# Fitting a nanobody to a bacterial DUF1902 protein

The site on this bacterial DUF1902 domain-containing protein posed a mixed chemical problem. Its strands, loops and helix placed nonpolar side chains beside charged ones, so a binder had to cover greasy surface while compensating any polar groups it took out of water.

Target sequence: MEYIIKINWDNEAGVWIATSDDIRGLVLESGSIDALMERVRYAVPDLLQENNQIPHNQTTLHFCAEKSERMYA

Starting nanobody (VHH): QVQLQESGGGLVQAGGSLRLSCAASGSISRFDNMGWYRQAPGKQRELVAVIGRDITKYADSVKGRFTISRDNAKNTVYLQMDSLRPEDTAVYYCNARSYGPDPEKYWGQGTQVTVSS

The predicted pose of the binder on its target:
């Protein structure tokens, strides 16, 4: 089973934000994308259990990260 | 240990409003998420709303009617419930979570919300 984790940079807050349409209640933030991904790995089993979502024998987290930056000349 | 205490529940007519509060016995700034769940008789507990530092998410059934907010200085999370419907009748539970190698999860005792038609 594959769960999609969207990671977006919030320019105003200066943090990465992780959410998922597949996992209800997943909202995490961090200034470090590596730290964020680690906390997501801890959060997923807890949220899936809380949501009564049946985990499969093989679960894959698919992280999709985006950041836009404006460059000055 | 943090204790969570809900308040603000009660009986209200359909179309009315209630504001729930969740007061924590300690600092809430360390939690990754705080949120509200509800459980109606004969149903599984379901997520209503969750708030991180600033980002909020809602169950589809309450979008546009409920608003979650937090006040770190008062160690309190709120759920403003507007345009209440009889199907919103449930026990509402406050929840706080932190994730990592030493995870924390706390639940309140719940507060009853009853919406009469």
């Amino acid at each position: 089973m594959e769960y999609i984790i969207k990671i977006n940079w919030d320019n105003e807050a200066g943090v990465w934000i992780a959410t998922s349409d597949d996992i209800r209640g997943l909202v995490l933030e961090s200034g470090s994308i590596d730290a964020l991904m680690e906390r997501v790995r801890y959060a997923v089993p807890d949220l899936l259990q809380e949501n009564n979502q049946i985990p499969h024998n093989q679960t894959t987290l698919h992280f999709c990260a985006e950041k836009s930056e404006r460059m000055y000349a | 240990q943090v204790q969570l205490q809900e308040s603000g529940g009660g009986l209200v007519q359909a179309g009315g409003s209630l504001r729930l509060s969740c007061a924590a016995s300690g600092s809430i700034s360390r939690f990754d998420n705080m949120g509200w769940y509800r459980q109606a008789p004969g149903k599984q507990r379901e997520l209503v709303a969750v708030i991180g530092r600033d980002i909020t998410k809602y169950a589809d059934s309450v979008k546009g009617r409920f608003t979650i907010s937090r006040d770190n200085a008062k160690n309190t999370v709120y759920l403003q419930m507007d345009s209440l419907r009889p199907e919103d009748t449930a026990v509402y539970y406050c929840n706080a979570r932190s994730y990592g190698p030493d995870p924390e999860k706390y639940w309140g005792q719940g507060t009853q919300v009853t919406v009469s038609s």

Nothing was measured at the bench; all structures and effects on binding were computed. Numbering runs sequentially along each chain and follows no antibody scheme. Each mutant was built from the best design so far, the incumbent, and compared with it.

In the starting model, the nanobody's CDR1 and CDR2 loops lay around the target's V27, L28 and E29. CDR3 and part of the framework faced the target helix carrying Y42, A43, D46 and E50.

## R to N at position 53

This CDR2 replacement raised the predicted affinity over that of the starting design. Arginine had rested against the target's E29 and hydrogen-bonded to it through the backbone. Asparagine stayed against E29 but bonded through its side chain, suggesting that a short amide suited this spacing. The mutant became the incumbent.

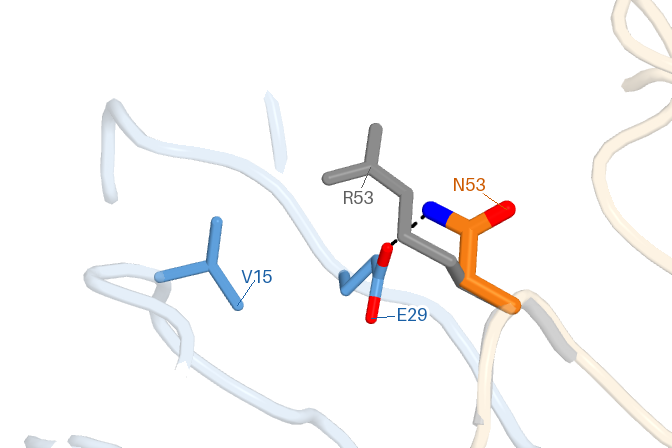
R to N at position 53 near target V15 and E29, with the old side chain gray, the new one orange and target residues blue. Throughout, dashed lines are the polar contacts of just the one model drawn; the text counts only contacts that most of the models share.

## Y to K at position 99 and P to M at position 101

The modelled interaction suffered badly with this CDR3 pair, which was dropped. Y99 had lain against target L28, Y42, A43 and D46, hydrogen-bonding to the last, while P101 touched Y42. The mutant could not be placed reliably. Trading a ring for a charge on largely nonpolar surface was a plausible cause, but neither replacement was tested alone.

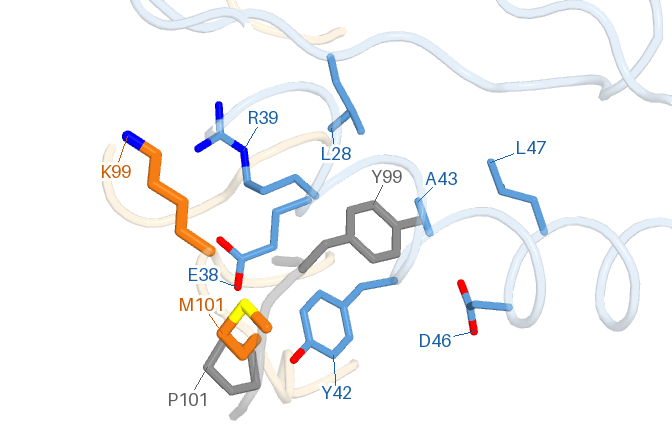
Y to K at position 99 and P to M at position 101, laid onto the earlier pose beside target L28, Y42, A43 and D46.

## D to Y at position 32 and P to M at position 101

The predicted affinity of this pair trailed the incumbent's by a wide margin. In CDR1, D32 had touched target L28 and formed a salt bridge with R39, which tyrosine could not reproduce. The proline that met target Y42 was also gone. No dependable binding geometry emerged to help apportion the damage, and neither replacement was kept.

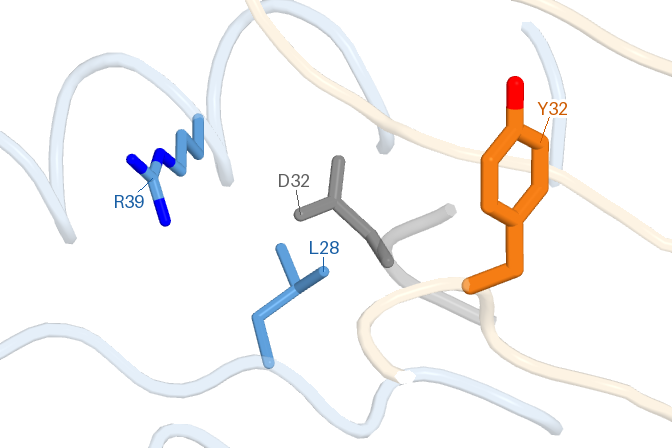
D to Y at position 32, with target L28 and R39.

## I to P at position 55 and K to T at position 57

After these CDR2 replacements, the modelled interface was plausibly more stable. Proline kept isoleucine's contacts with target I17 and V27 and also reached E29. Threonine lay against target G25 and V27, where lysine had met T19 and V27.

Elsewhere, the binder's V50 gained contact with target V27, its N53 switched to a backbone bond with E29, and its Y99 lost the hydrogen bond to D46. Compact side chains may have let the loop settle better, though the credit belonged to the pair. Both were carried forward.

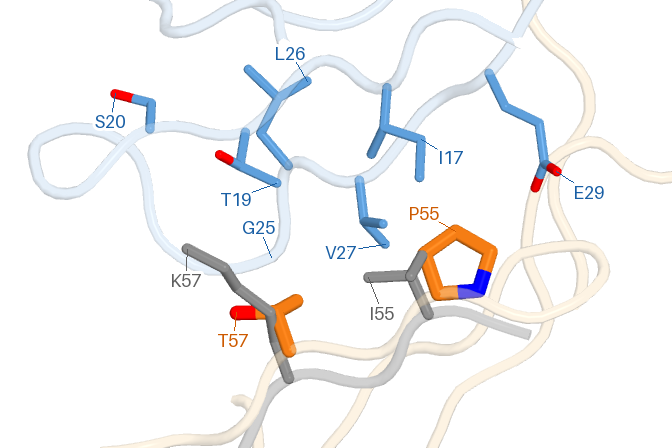
I to P at position 55 and K to T at position 57, with target I17, T19, G25, V27 and E29.

## Y to F at position 99

This replacement left the nanobody about equally potent in predicted binding. Phenylalanine retained target L28, A43 and D46 and exchanged Y42 for the target's L47. The tyrosine had no hydrogen bond to D46 in this incumbent, which may explain why its hydroxyl was dispensable. Y99 stayed.

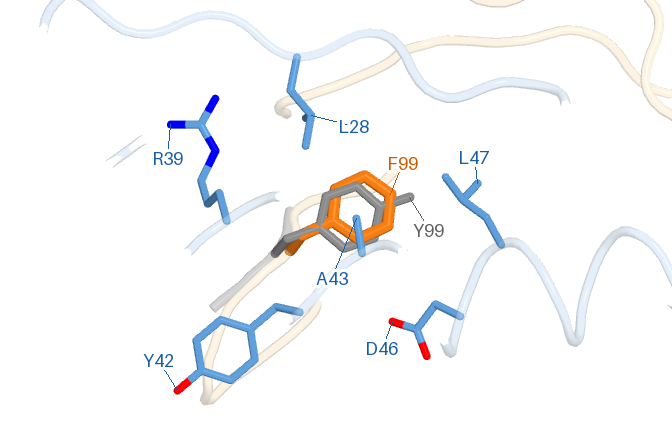
Y to F at position 99, with target L28, Y42, A43, D46 and L47.

## V to L at position 50 and P to Q at position 55

Together, these CDR2 replacements sharply lowered the computed affinity. Leucine kept target G25 but lost V27. Glutamine kept target I17 and hydrogen-bonded to D10, but gave up V27 and E29. New hydrogen bonds, here and elsewhere, apparently did not repay the loss of nonpolar cover over V27. The incumbent stood.

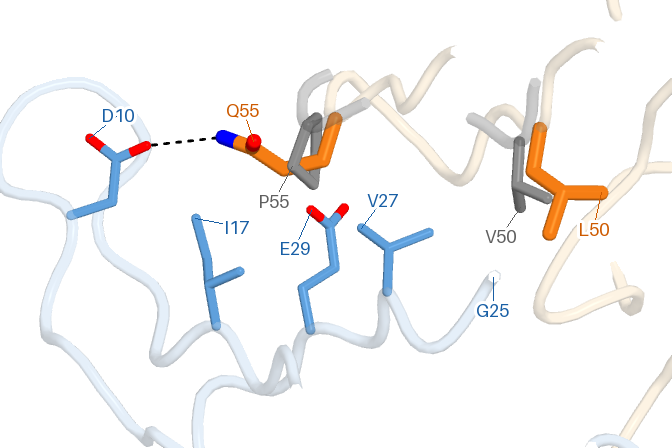
V to L at position 50 and P to Q at position 55, with target D10, I17, G25, V27 and E29.

## T to R at position 57

The predicted interaction suffered with arginine here. It kept target V27, left G25, and reached T19, the backbone of S20 and a salt bridge with D21. Those attractive-looking contacts did not explain the loss, although ordering and dehydrating a long, charged side chain can be costly. Threonine was retained.

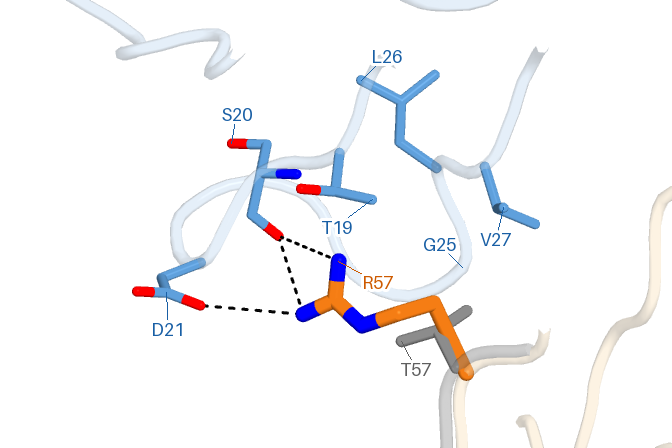
T to R at position 57, with target T19, S20, D21, G25 and V27.

## N to D at position 33

The affinity expected with this CDR1 replacement fell far short of the incumbent's. N33 had hydrogen-bonded to the backbone of target V27, whereas the mutant had no trustworthy placement. Aspartate has nearly the same shape, but it is charged and its side chain cannot donate a hydrogen bond, so it probably failed to satisfy that backbone. N33 stayed.

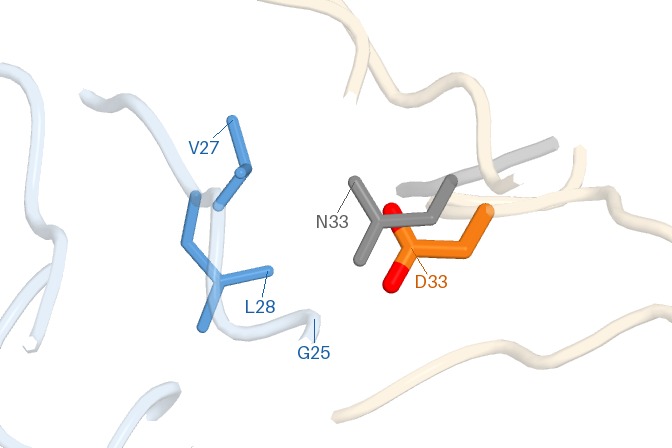
N to D at position 33, with target G25, V27 and L28.

## N to R at position 53

With arginine restored, the modelled interface was plausibly as stable as before. Both residues touched target E29 and bonded to it through the backbone, which requires no particular side chain. Asparagine's earlier advantage thus seemed to depend on the loop as it stood before positions 55 and 57 changed. The incumbent kept N53.

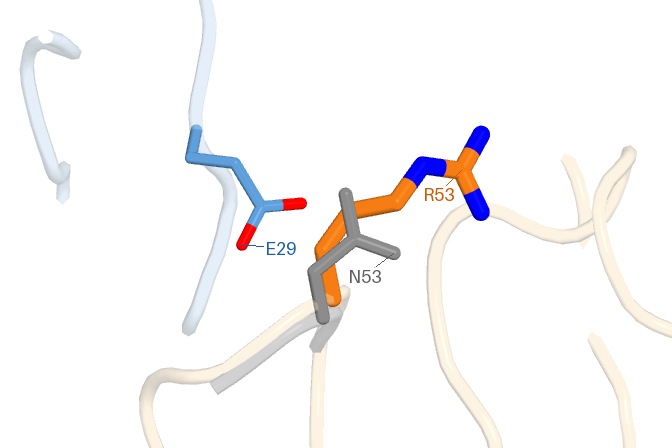
N to R at position 53, with target E29.

## P to T at position 55

Threonine was predicted to make an about equally potent binder. It held target I17 and V27 but lost E29, and the binder's N53 lost its backbone bond to that glutamate. Covering the nonpolar patch with a compact residue seemed to matter more than the proline ring itself. P55 remained.

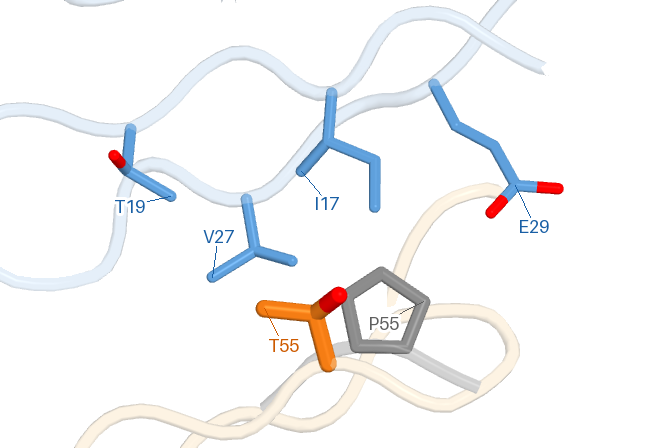
P to T at position 55, with target I17, T19, V27 and E29.

## R to N at position 97

This CDR3 replacement greatly lowered the predicted affinity and was discarded. Arginine had formed salt bridges with target D46 and E50, a helical turn apart, whereas asparagine only grazed D46. It presumably lacked both the reach and the charge for this acidic face.

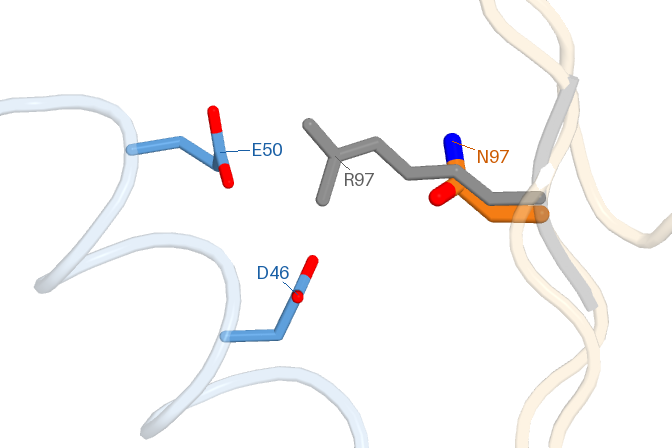
R to N at position 97, with target D46 and E50.

## D to Y at position 32

The computed interaction suffered heavily with this replacement alone. Tyrosine leaned on target R39 but lost the salt bridge and the L28 contact, and the binder's Q44 lost its hydrogen bond to target N52. Charge pairing therefore looked important, and D32 stayed. This loss could also have accounted for the earlier double mutant, leaving the effect of methionine at position 101 unresolved.

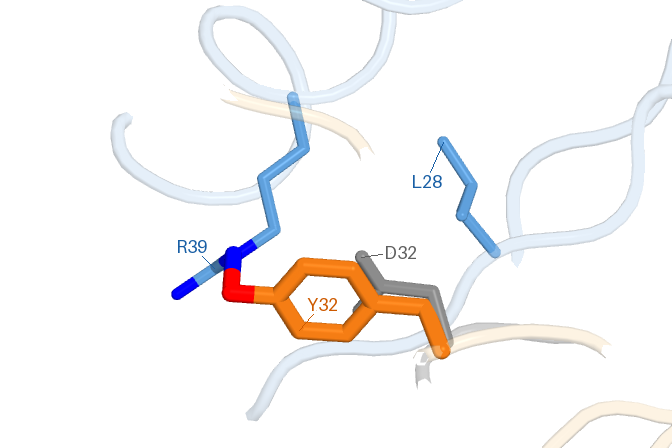
D to Y at position 32, with target L28 and R39.

## G to D at position 52 and D to Y at position 54

The predicted affinity of this CDR2 pair trailed that of the incumbent. Glycine had only skimmed target V27 and E29. Aspartate met target L28 and E29, bonded to the E29 backbone and paired with R39, but brought its charge close to E29's. At position 54, a marginal E29 contact gave way to no persistent contact. Repulsion may have outweighed the gains, though the replacements were not separated. Both were dropped.

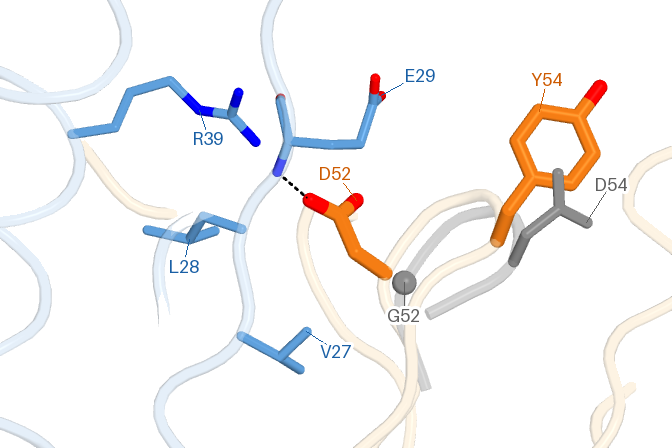
G to D at position 52 and D to Y at position 54, with target V27, L28, E29 and R39.

## P to D at position 55 and R to S at position 97

The modelled interface was plausibly far less stable after these replacements. Aspartate kept target I17 but lost V27 and sat near the like charges of D10 and E29. Serine made no lasting contact where arginine had bridged target D46 and E50. Losing R97 had already been very costly alone, so the aspartate's share was uncertain. Neither was kept.

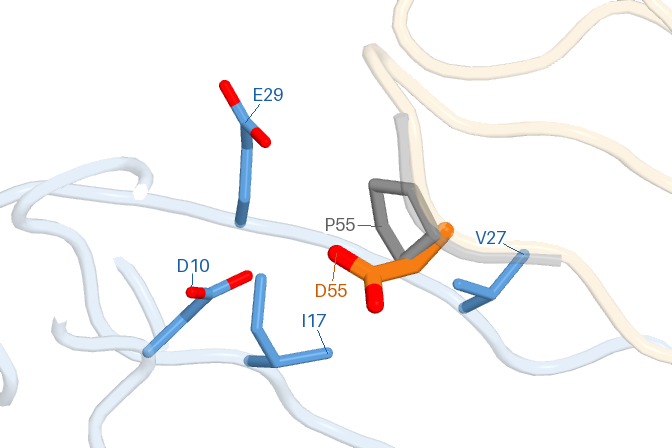
P to D at position 55, with target D10, I17, V27 and E29.

## N to T at position 53 and T to L at position 57

This pair was predicted to render the nanobody a less potent binder. T53 kept the backbone bond to target E29 and added a side-chain bond, but no longer packed against it. L57 met target G25 and V27, as threonine had. The binder's D54 now lay near E29, a possible source of repulsion, but the contacts gave no clear explanation. The incumbent was unchanged.

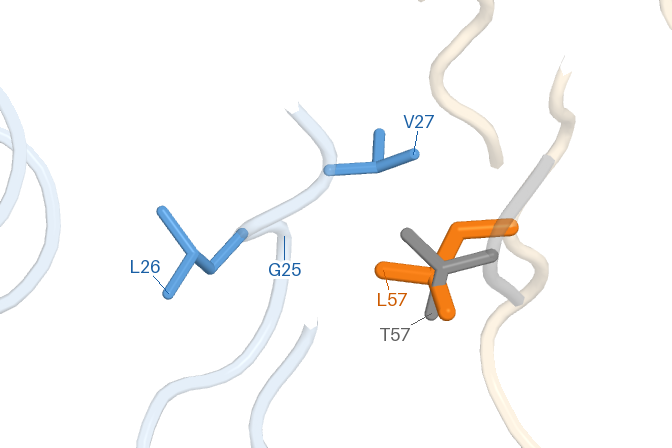
T to L at position 57, with target G25, L26 and V27.

## R to G at position 97

Glycine here lowered the computed affinity steeply. The salt bridges to target D46 and E50 vanished with nothing in their place. In the framework, R45 also lost its pairing with target E50, and Q44 its bond to target N52, suggesting that the damage spread beyond CDR3. R97 stayed.

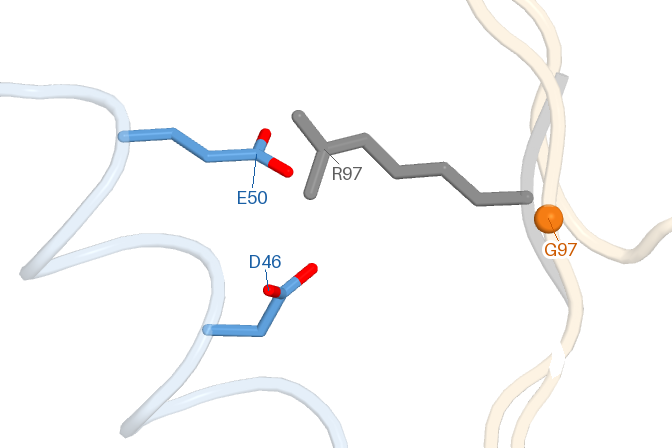
R to G at position 97, with target D46 and E50.

## G to A at position 52

The predicted interaction benefited from alanine. It nestled against target V27 and E29, which glycine had scarcely reached. Some packing was lost, between the binder's N53 and P55 and target E29, and between its R97 and target E50. The methyl group probably filled a small gap without the charge that aspartate had brought. This mutant became the incumbent.

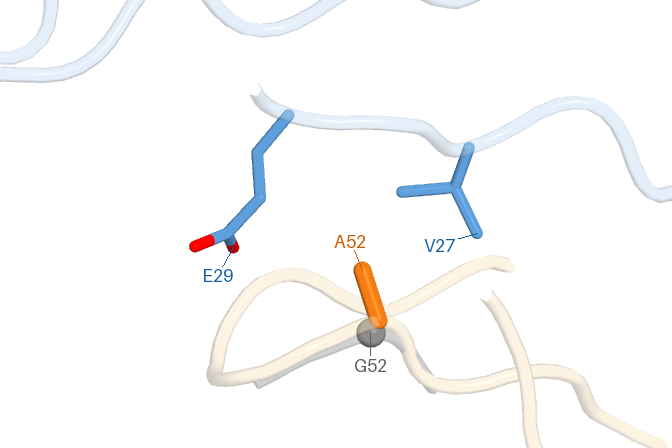
G to A at position 52, with target V27 and E29.

## N to H at position 53 and Y to L at position 99

The affinity expected from this pair fell below the incumbent's. Histidine touched target E29 without the backbone bond. Leucine kept target L28, Y42 and A43 and added R39, but lost D46, to which tyrosine was again hydrogen-bonded in this incumbent. The binder's R45 also lost its salt bridge to target E50. Either replacement could have been responsible, and neither was kept.

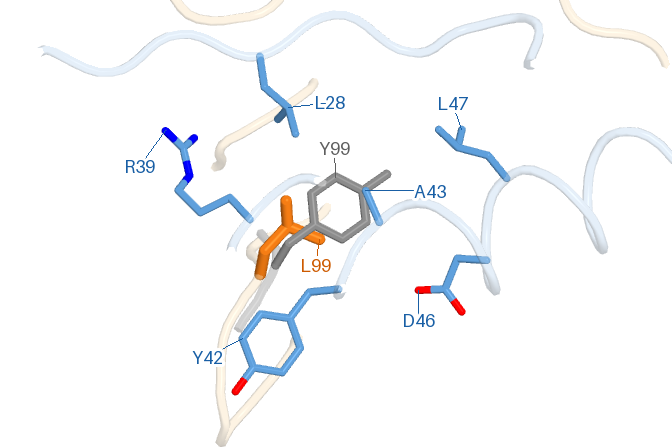
Y to L at position 99, with target L28, R39, Y42, A43 and D46.

## I to V at position 51

With valine at this CDR2 position, the modelled interface was plausibly as stable as before. Both residues merely brushed target V27, so there was probably little to lose. The binder's N53 gained packing and a side-chain bond with target E29 to no evident benefit, and I51 stayed.

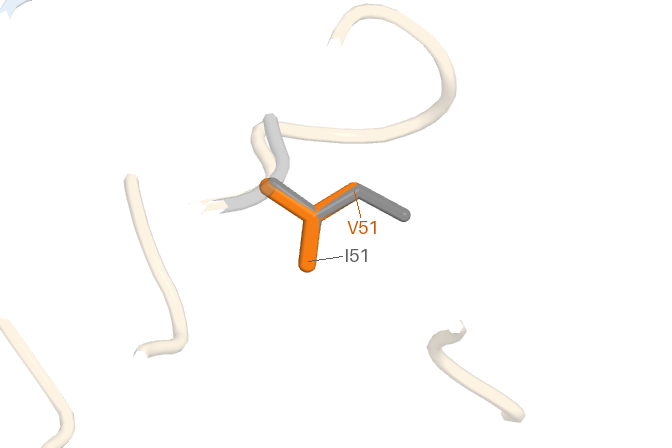
I to V at position 51, with no target residue close enough to be drawn.

## The resulting design and the target's preferences

The best design carried R to N at position 53, I to P at position 55, K to T at position 57 and G to A at position 52. It was predicted to bind far better than the starting nanobody, with a confidently modelled interface.

Final sequence: QVQLQESGGGLVQAGGSLRLSCAASGSISRFDNMGWYRQAPGKQRELVAVIANDPTTYADSVKGRFTISRDNAKNTVYLQMDSLRPEDTAVYYCNARSYGPDPEKYWGQGTQVTVSS

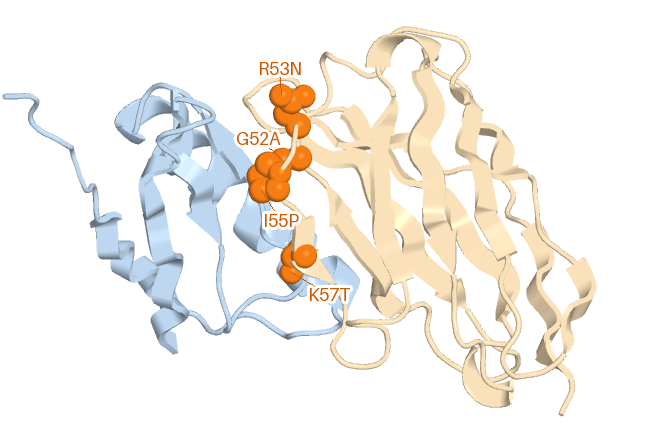
The whole final complex, with the target pale blue, the binder pale orange and the side chains that differ from the start as orange spheres.

The predictions favored keeping the binder's polar anchors: a long, positive arginine at position 97 for target D46 and E50, an aspartate at 32 for target R39, and a neutral amide at 33 for the backbone of target V27. At position 99 they favored an aromatic ring between target L28 and the helix, with tyrosine and phenylalanine about equal. The binder's P101, K105 and framework residues also touched the target, but their individual worth was not tested.

All the predicted gains came in CDR2, where the models favored compact, uncharged residues around target I17, V27 and E29: alanine at 52, proline or threonine at 55, and threonine at 57. Once positions 55 and 57 had changed, position 53 accepted asparagine or arginine. The predictions argued against removing an anchor or placing arginine at 57. Less firmly, because the evidence came from paired replacements, they also argued against uncovering target V27 or putting an acid beside target E29, even when new hydrogen bonds or salt bridges came with the change.